An isoleucine on a β-strand stands out in the largely acidic site considered here, which pairs that strand with a helical face rich in aspartate and glutamate. The target is the fatty acid kinase subunit A-like middle domain-containing protein of [Ruminococcus] lactaris, possibly a single domain of it, and the binder is an antibody Fv. All structures and binding effects described here are inferred by computation, not observed.

Target sequence: MGIQSIDAEDDQFAYRYDTQLLIERRDRDLDEDEISDYITEHFEGNSLIAAGDEDLIKIHFHTNEPWKILEYCSSVGEIFDIVVEDMIRQSNGLQG

Starting design: VH: EVQLLESGGGLVQPGGSLRLSCAASGLTSKYYYLTWVRQAPGKGLEWVSGIESKGDNTYYADSVKGRFTISRDNSKNTLYLQMNSLRAEDTAVYYCAKGRVGSVSKIYWGQGTLVTVSS VL: DIQMTQSPSSLSASVGDRVTITCRSSQGIDEFLAWYQQKPEKAPQSLIYAASFLASGVPSRFSGSGSGTDFTLTISNLQPEDFATYYCQQQYSYPRTFGGGTKVEIK

A model of the two together, with the target as the first chain:
């Protein structure tokens, strides 16, 4: 399983939750490519952002299982500014 | 560090063919794409074609579909662009570039190779 | 295809100025936007990725912002080496389309 590239024709609601967080370095330097590769390889979703430097990385990911992303990221470093939004509810005018 | 070096540019007549190569080194990520971007003299950047590191996914701009073929040789870390049925409007500097699949990243650029299509 | 509209197409500025370049996509692209700097006769160089993250080695006088469809590149305290052409590119879908470019010239 892994992250699919986004084509212009992809359904943006194939993955329900917009999951965003920051990862702060704990002990060792953060590595964008390592984190991005891991998420791509192990979790289903789209719209992945893993951007930053060795001290701080921003994660953005559309997934149906946001708890799995949070668990992995917490194993990598200190996580904070965590936001999970339900895009299906929002598209229907509901609080998500 | 990622380094990209293009080669294979030159002068070719309309209707002719040319094969570009891009030698890549320093590729440490698993999920990336390699792409060709061109720039006609005095003009802006135009995305031409891309190929992903995993699978056989290839992508083309409408302006080159059916005439250009992107491919790679992973054992040599080399990207190719086979250009057939060349036209005057294909005259450009062709850049090789690398980005991350499924995520955004810094884009690594080569230095470019000039293709001139002229009688 | 996602169309990227970049403005202005050119501008004149003096050393020390603050300049702003905008890029608009024809549909939402989240933060999947890159900015490049290109000097005459040279390859483009990465400036900003993910809308707001500076590429390694880029001076802090460069900043990017935006999400969705509207994006901005700001250069504070313009330096002589900043006179160049700037391009945005969406990285949301194939083809990875570019804006038309903004040439920043010395006044």
């Amino acid at each position: 399983m892994g992250i699919q590239s986004i084509d212009a024709e992809d359904d943006q609601f194939a993955y329900r939750y917009d999951t965003q967080l920051l990862i702060e370095r704990r002990d060792r330097d953060l590595d964008e490519d390592e984190i991005s590769d891991y998420i791509t390889e192990h979790f289903e979703g789209n719209s992945l952002i893993a951007a930053g430097d060795e001290d701080l990385i921003k994660i953005h990911f559309h997934t149906n299982e946001p708890w799995k992303i949070l668990e992995y990221c917490s194993s990598v470093g200190e996580i904070f500014d965590i936001v999970v939004e339900d895009m299906i509810r929002q598209s229907n005018g509901l609080q998500g | 560090e990622v380094q990209l070096l293009e080669s294979g540019g030159g002068l070719v007549q309309p209707g002719g063919s040319l094969r570009l190569s891009c030698a890549a080194s320093g590729l440490t990520s698993k999920y990336y794409y390699l792409t060709w971007v061109r720039q006609a003299p005095g003009k802006g950047l135009e995305w031409v074609s891309g190929i992903e590191s995993k699978g056989d996914n290839t992508y083309y701009a409408d302006s080159v579909k059916g005439r250009f073929t992107i491919s790679r040789d992973n054992s040599k870390n080399t990207l190719y662009l086979q250009m057939n049925s060349l036209r005057a409007e294909d005259t450009a500097v062709y850049y090789c570039a690398k980005g991350r699949v499924g995520s955004v990243s810094k884009i690594y650029w080569g230095q470019g190779t000039l293709v001139t299509v002229s009688s | 295809d996602i169309q990227m509209t970049q403005s202005p197409s050119s501008l004149s500025a003096s050393v020390g100025d603050r300049v702003t370049i905008t890029c608009r996509s024809s549909q939402g692209i989240d933060e999947f936007l890159a900015w490049y700097q290109q000097k005459p006769e040279k390859a483009p160089q990465s400036l900003i990725y993910a809308a707001s993250f500076l590429a390694s080695g880029v001076p802090s006088r460069f900043s990017g912002s935006g999400s969705g469809t509207d994006f901005t590149l700001t250069i504070s305290n313009l330096q002589p080496e900043d006179f160049a052409t700037y391009y945005c590119q969406q990285q949301y879908s194939y083809p990875r389309t570019f804006g038309g470019g903004t040439k920043v010239e010395i006044k």

Antibody residues are labelled heavy or light and numbered sequentially along each chain. Residues without a chain label belong to the target.

## Round 1: light 53

The light p.Phe53Leu variant is predicted to bind the target less well than the starting design. In CDR-L2, the phenylalanine lies against Ala51, Gly52 and Lys58, whereas leucine reaches only Ala51. A broad ring probably covers this patch better than a branched side chain. The starting design remains the current lead.

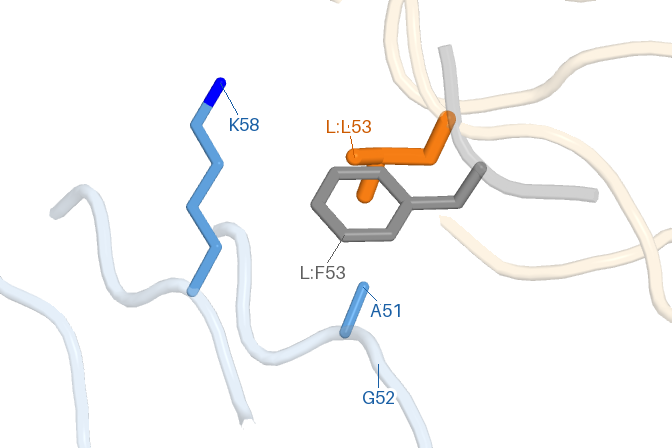
Light p.Phe53Leu beside Ala51, Gly52 and Lys58, with the old side chain gray, the new one orange and target residues blue. In every panel, a dashed line is a polar contact in that particular model; the description keeps to bonds found in a majority of the models.

## Round 2: heavy 30 and 31, light 93

With heavy p.Lys30Tyr, heavy p.Tyr31Arg and light p.Ser93Leu, predicted binding comes out far weaker. In the current lead, heavy Lys30 of CDR-H1 forms a salt bridge with Glu41, heavy Tyr31 rests on Asp37, Thr40 and Glu41, and light Ser93 touches Asp7. The variant cannot be placed reliably on the target, so its contacts offer no explanation. The set is discarded.

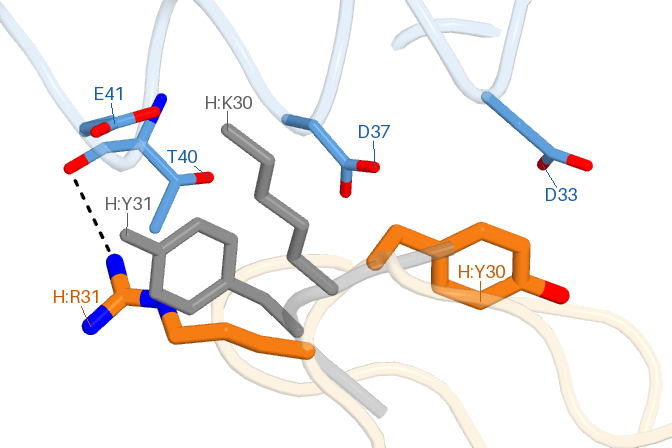
Heavy p.Lys30Tyr and p.Tyr31Arg with Asp33, Asp37, Thr40 and Glu41.

## Round 3: light 32

In the light p.Phe32Arg variant, the modelled interaction is strengthened. The CDR-L1 phenylalanine lies on Ser47 and Ile49; arginine instead touches Ile6 and donates a hydrogen bond to the Leu48 backbone. Heavy Ser103 gives up its own bond to that backbone, gains one to Ser36 and settles against Ile49 and Ala50, while heavy Val104 and light Glu31 ease off Ile49. A long donor side chain appears to suit the exposed backbone here. This variant becomes the current lead.

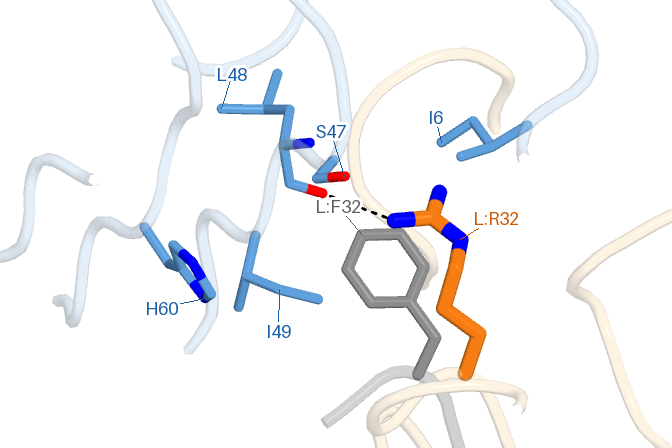
Light p.Phe32Arg near Ile6, Ser47, Leu48 and Ile49.

## Round 4: heavy 30 and 104, light 92

Taken together, heavy p.Lys30Arg, heavy p.Val104Pro and light p.Tyr92Asn are a predicted improvement. Heavy Arg30 keeps the lysine's contacts with Asp37 and Glu41 and extends a salt bridge to Glu34. In CDR-H3, heavy Pro104 sits against Ile49, which valine only grazes. Light Asn92 makes no lasting contact, replacing a tyrosine that was already marginal, and light Asp30 gains a hydrogen bond to Ser47. The individual contributions are unresolved, and all three mutations are carried forward.

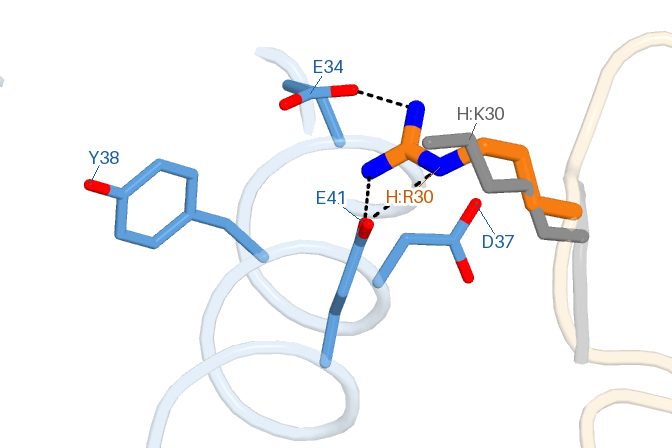
Heavy p.Lys30Arg among Glu34, Asp37, Tyr38 and Glu41.

## Round 5: heavy 104

The heavy p.Pro104Leu variant is expected to bind much more poorly than the current lead. Although larger, leucine only brushes Leu48 and Ile49. The antibody shifts, and neighbouring heavy Ser103 loses its hydrogen bonds to Ser36 and Ala50. Proline may hold the loop in a shape that fits the strand, or leucine may be too long for the space. Proline is retained.

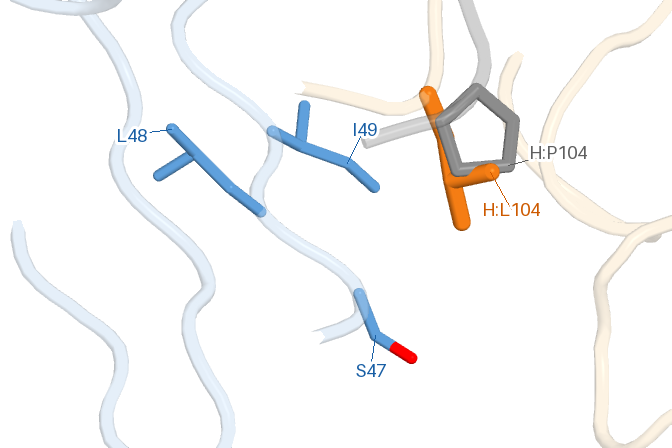
Heavy p.Pro104Leu near Ser47, Leu48 and Ile49, with the old binder overlaid on the new pose.

## Round 6: heavy 30 and 102, light 31

With heavy p.Arg30Lys, heavy p.Gly102Asn and light p.Glu31Leu, computed binding is about equal to that of the current lead. Heavy Lys30 keeps the Glu41 salt bridge but misses Glu34. Heavy Asn102 hydrogen-bonds to Thr40, which glycine scarcely reaches, and light Leu31 trades the Lys58 salt bridge for a glancing contact with Ile49. Gains and losses may cancel, and the current lead is unchanged.

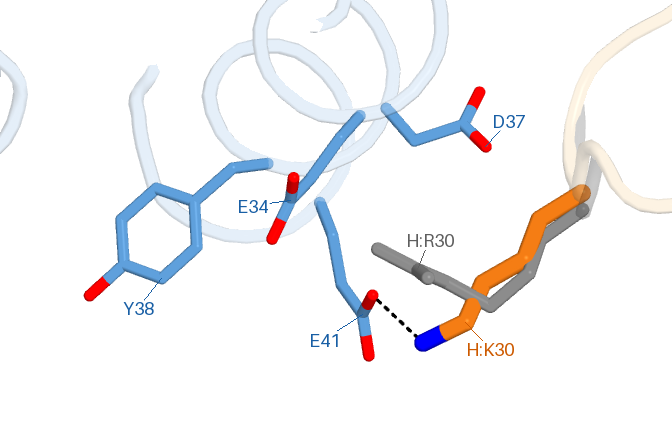
Heavy p.Arg30Lys with Glu34, Asp37, Tyr38 and Glu41.

## Round 7: heavy 30, light 50 and 53

In the variant combining heavy p.Arg30Asn, light p.Ala50Thr and light p.Phe53Gln, the predicted interaction is weakened. Short, neutral heavy Asn30 keeps the backbone hydrogen bond to Asp37 but forms no salt bridge. Light Thr50 meets Ile49 and Ala51 more closely than alanine does, while light Gln53 loses Lys58. The added packing seemingly fails to offset the missing charge and ring. None is kept.

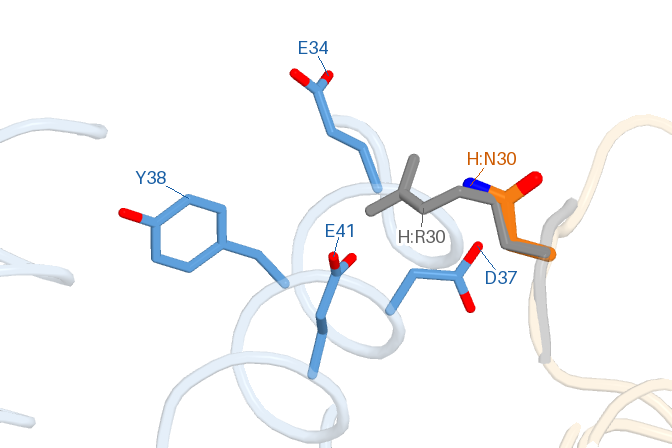
Heavy p.Arg30Asn alongside Glu34, Asp37, Tyr38 and Glu41.

## Round 8: light 49

On its own, light p.Tyr49Thr is a predicted setback. This framework tyrosine lies against Glu32 and Ala51 and hydrogen-bonds to Glu32 and the Gly52 backbone. Threonine also has a hydroxyl but makes no stable contact, probably because it lacks the ring's reach. Tyrosine stays.

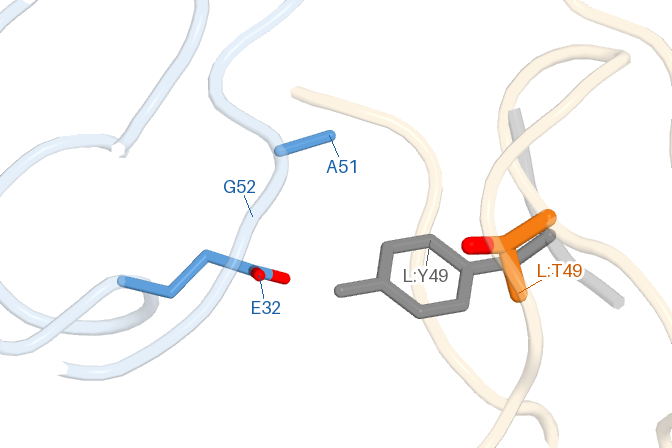
Light p.Tyr49Thr facing Glu32, Ala51 and Gly52.

## Round 9: heavy 31, light 32 and 49

The variant bearing heavy p.Tyr31His, light p.Arg32Glu and light p.Tyr49Ile is predicted to bind far worse. Heavy His31 hydrogen-bonds to Glu41 but loses Thr40 and the backbone bond to Asp37. Light Glu32 cannot donate arginine's hydrogen bond to Leu48, and both it and light Ile49 disengage. The pose moves, and heavy Ser103 leaves Ala50. Several losses probably compound, and the set is dropped.

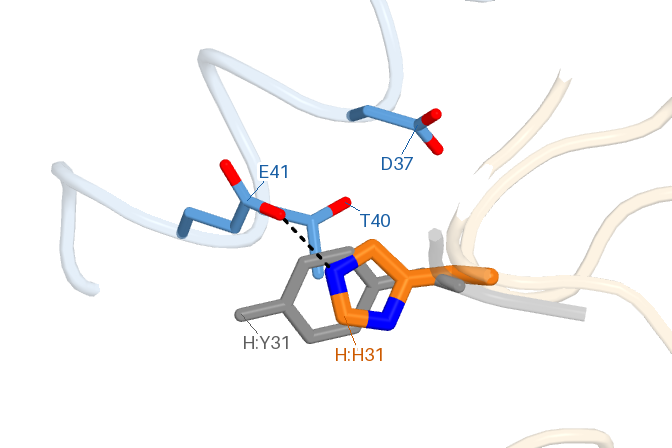
Heavy p.Tyr31His against Asp37, Thr40 and Glu41.

## Round 10: heavy 29, light 30 and 49

With heavy p.Ser29Glu, light p.Asp30Glu and light p.Tyr49Gln, modelled binding comes out much weaker. Heavy Glu29 puts a negative charge beside Asp33, where serine rests without conflict. In a displaced pose, light Glu30 exchanges the Ser47 bond for contacts with His60 and His62 but approaches Asp18. Light Gln49 makes none of the tyrosine's contacts, and heavy Arg30 loses Glu34 and Asp37. Charge repulsion plausibly adds to the cost of removing the tyrosine. The current lead stands.

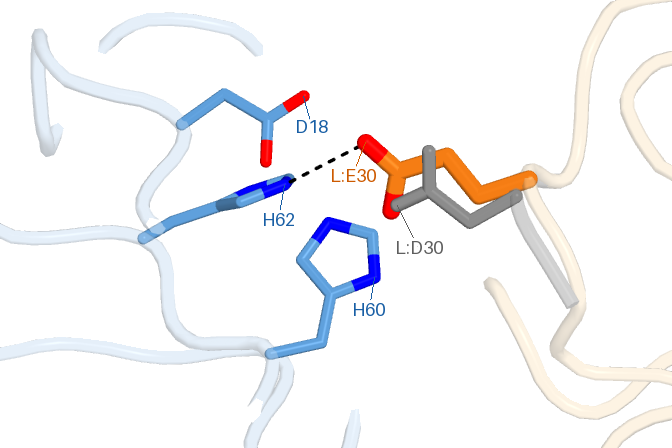
Light p.Asp30Glu near Asp18, His60 and His62, with the old binder overlaid on the new pose.

## Round 11: heavy 103

In the heavy p.Ser103Leu variant, the computed interaction is greatly weakened. Serine nestles against Leu48, Ile49 and Ala50, bonding to the Ala50 backbone and, through its own backbone, to Ser36. Leucine retains only Leu48, and as the pose shifts, heavy Arg100 also loses its Ala50 bond. This tight spot appears to need a small polar residue, and serine is kept.

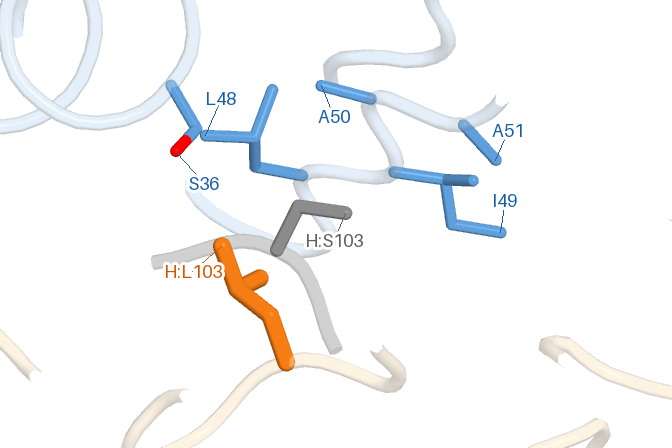
Heavy p.Ser103Leu among Ser36, Leu48, Ile49 and Ala50.

## Round 12: heavy 30, light 53

Together, heavy p.Arg30Ile and light p.Phe53Leu amount to a large predicted setback. Heavy Ile30 stays on Asp37 but cannot pair with Glu34 or Glu41. Light Leu53 hardly reaches even Ala51, and nearby light Tyr49 loses its Gly52 bond. The drop exceeds that for the leucine alone in round 1, suggesting that the lost charge matters too, although the backgrounds differ. Neither mutation is adopted.

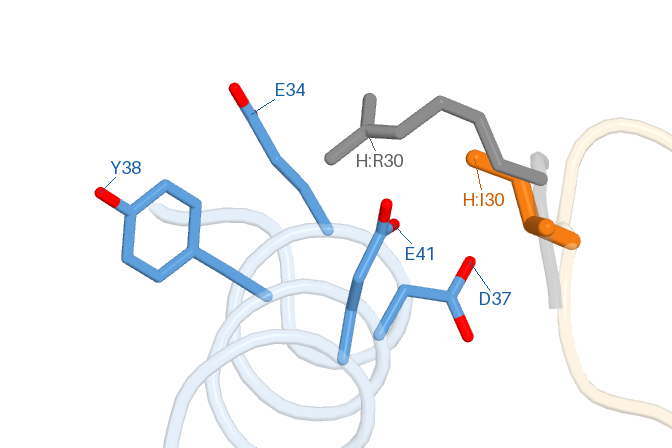
Heavy p.Arg30Ile beside Glu34, Asp37, Tyr38 and Glu41.

## Round 13: heavy 102 and 106, light 32

The variant carrying heavy p.Gly102Asn, heavy p.Lys106Gly and light p.Arg32Phe is expected to bind far less well. Heavy Asn102 only skims Leu48 this time, and heavy 106 has no persistent contact as either residue. Light Phe32 returns to Ser47 and Ile49 without the Leu48 hydrogen bond, and the pose shifts. This reversal of round 3 likely contributes, though an extra glycine could also loosen CDR-H3. The set is not retained.

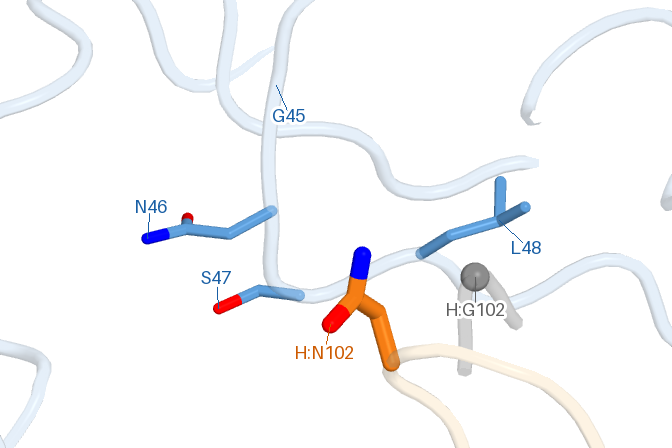
Heavy p.Gly102Asn near Gly45, Asn46, Ser47 and Leu48, with the old binder overlaid on the new pose.

## Round 14: heavy 102, light 31

With heavy p.Gly102Pro and light p.Glu31Val, predicted binding comes out stronger. Heavy Pro102 presses against Thr40 and Leu48, which glycine only skirts, and may stiffen the loop. Light Val31 gives up the Lys58 salt bridge to lie on Ile49. The added nonpolar contact apparently outweighs that loss, along with the loss of hydrogen bonds from heavy Ser103 to Ser36 and from light Asp30 to Ser47. Both mutations enter the current lead.

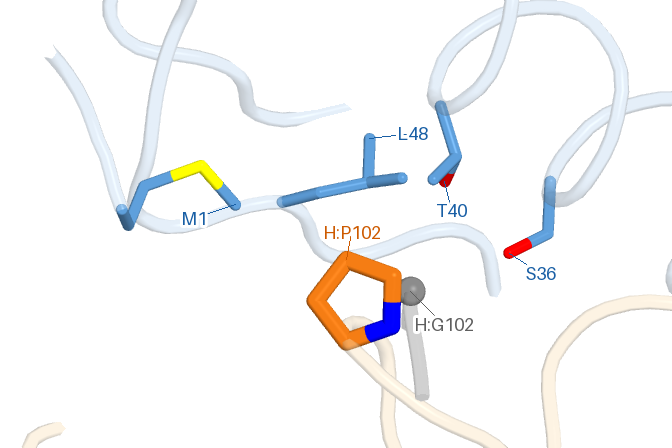
Heavy p.Gly102Pro with Ser36, Thr40 and Leu48.

## Round 15: heavy 100 and 102

In the variant with heavy p.Arg100Leu and heavy p.Pro102Leu, the predicted interaction is sharply weakened. Heavy Arg100 links helix and strand, pairing with Glu32 and Asp33 and bonding to the Ala50 backbone. Leucine can do neither, and the proline on Thr40 and Leu48 is removed as well. No reliable pose emerges, so the effects cannot be separated. The pair is discarded.

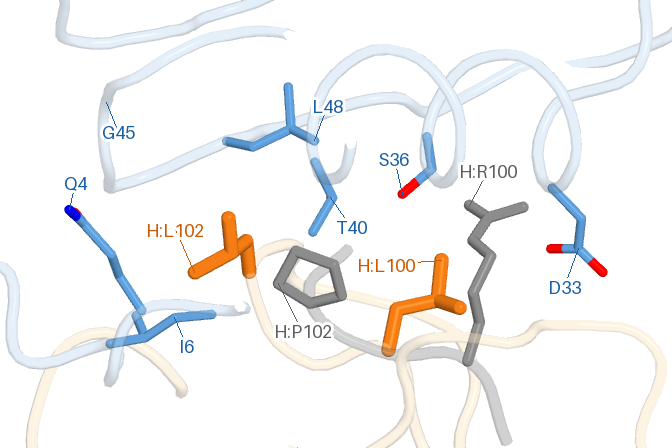
Heavy p.Arg100Leu and p.Pro102Leu with Asp33, Ser36, Thr40 and Leu48.

## Final design and site preferences

The best design is the round 14 variant, which has a confidently modelled interface and is predicted to bind far better than the start. It carries heavy p.Lys30Arg, p.Gly102Pro and p.Val104Pro, with light p.Glu31Val, p.Phe32Arg and p.Tyr92Asn.

Final sequence: VH: EVQLLESGGGLVQPGGSLRLSCAASGLTSRYYYLTWVRQAPGKGLEWVSGIESKGDNTYYADSVKGRFTISRDNSKNTLYLQMNSLRAEDTAVYYCAKGRVPSPSKIYWGQGTLVTVSS VL: DIQMTQSPSSLSASVGDRVTITCRSSQGIDVRLAWYQQKPEKAPQSLIYAASFLASGVPSRFSGSGSGTDFTLTISNLQPEDFATYYCQQQNSYPRTFGGGTKVEIK

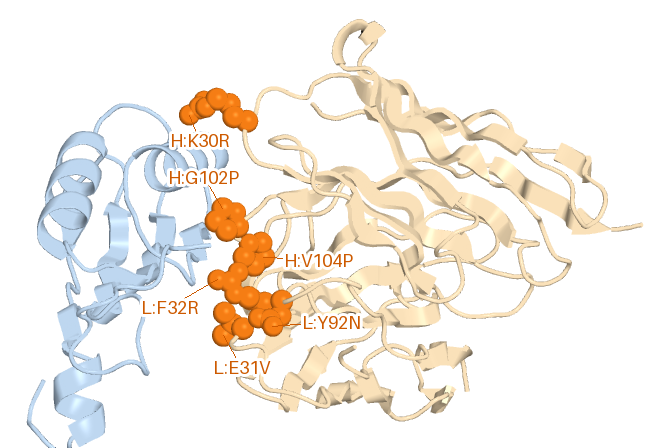
The final complex, with the target pale blue, the binder pale orange and side chains that differ from the start as orange spheres.

Along the acidic helix, the predictions favor positive charge at heavy 30 and 100, with heavy Tyr31 lying across Asp37, Thr40 and Glu41. Around Leu48 and Ile49, they favor compact nonpolar residues (proline at heavy 102 and 104, valine at light 31), together with hydrogen bonds to the target backbone from heavy Ser103 and light Arg32. Near Ala51 and Gly52, they favor the aromatic rings of light Tyr49 and Phe53.

The clearest changes to avoid, each predicted to harm binding on its own, are leucine at heavy 103 or 104 and loss of either of those light-chain rings. Neutralizing heavy 30 or 100 and placing acidic residues near the target's carboxylates also appear unfavorable, although that evidence comes only from combined mutations.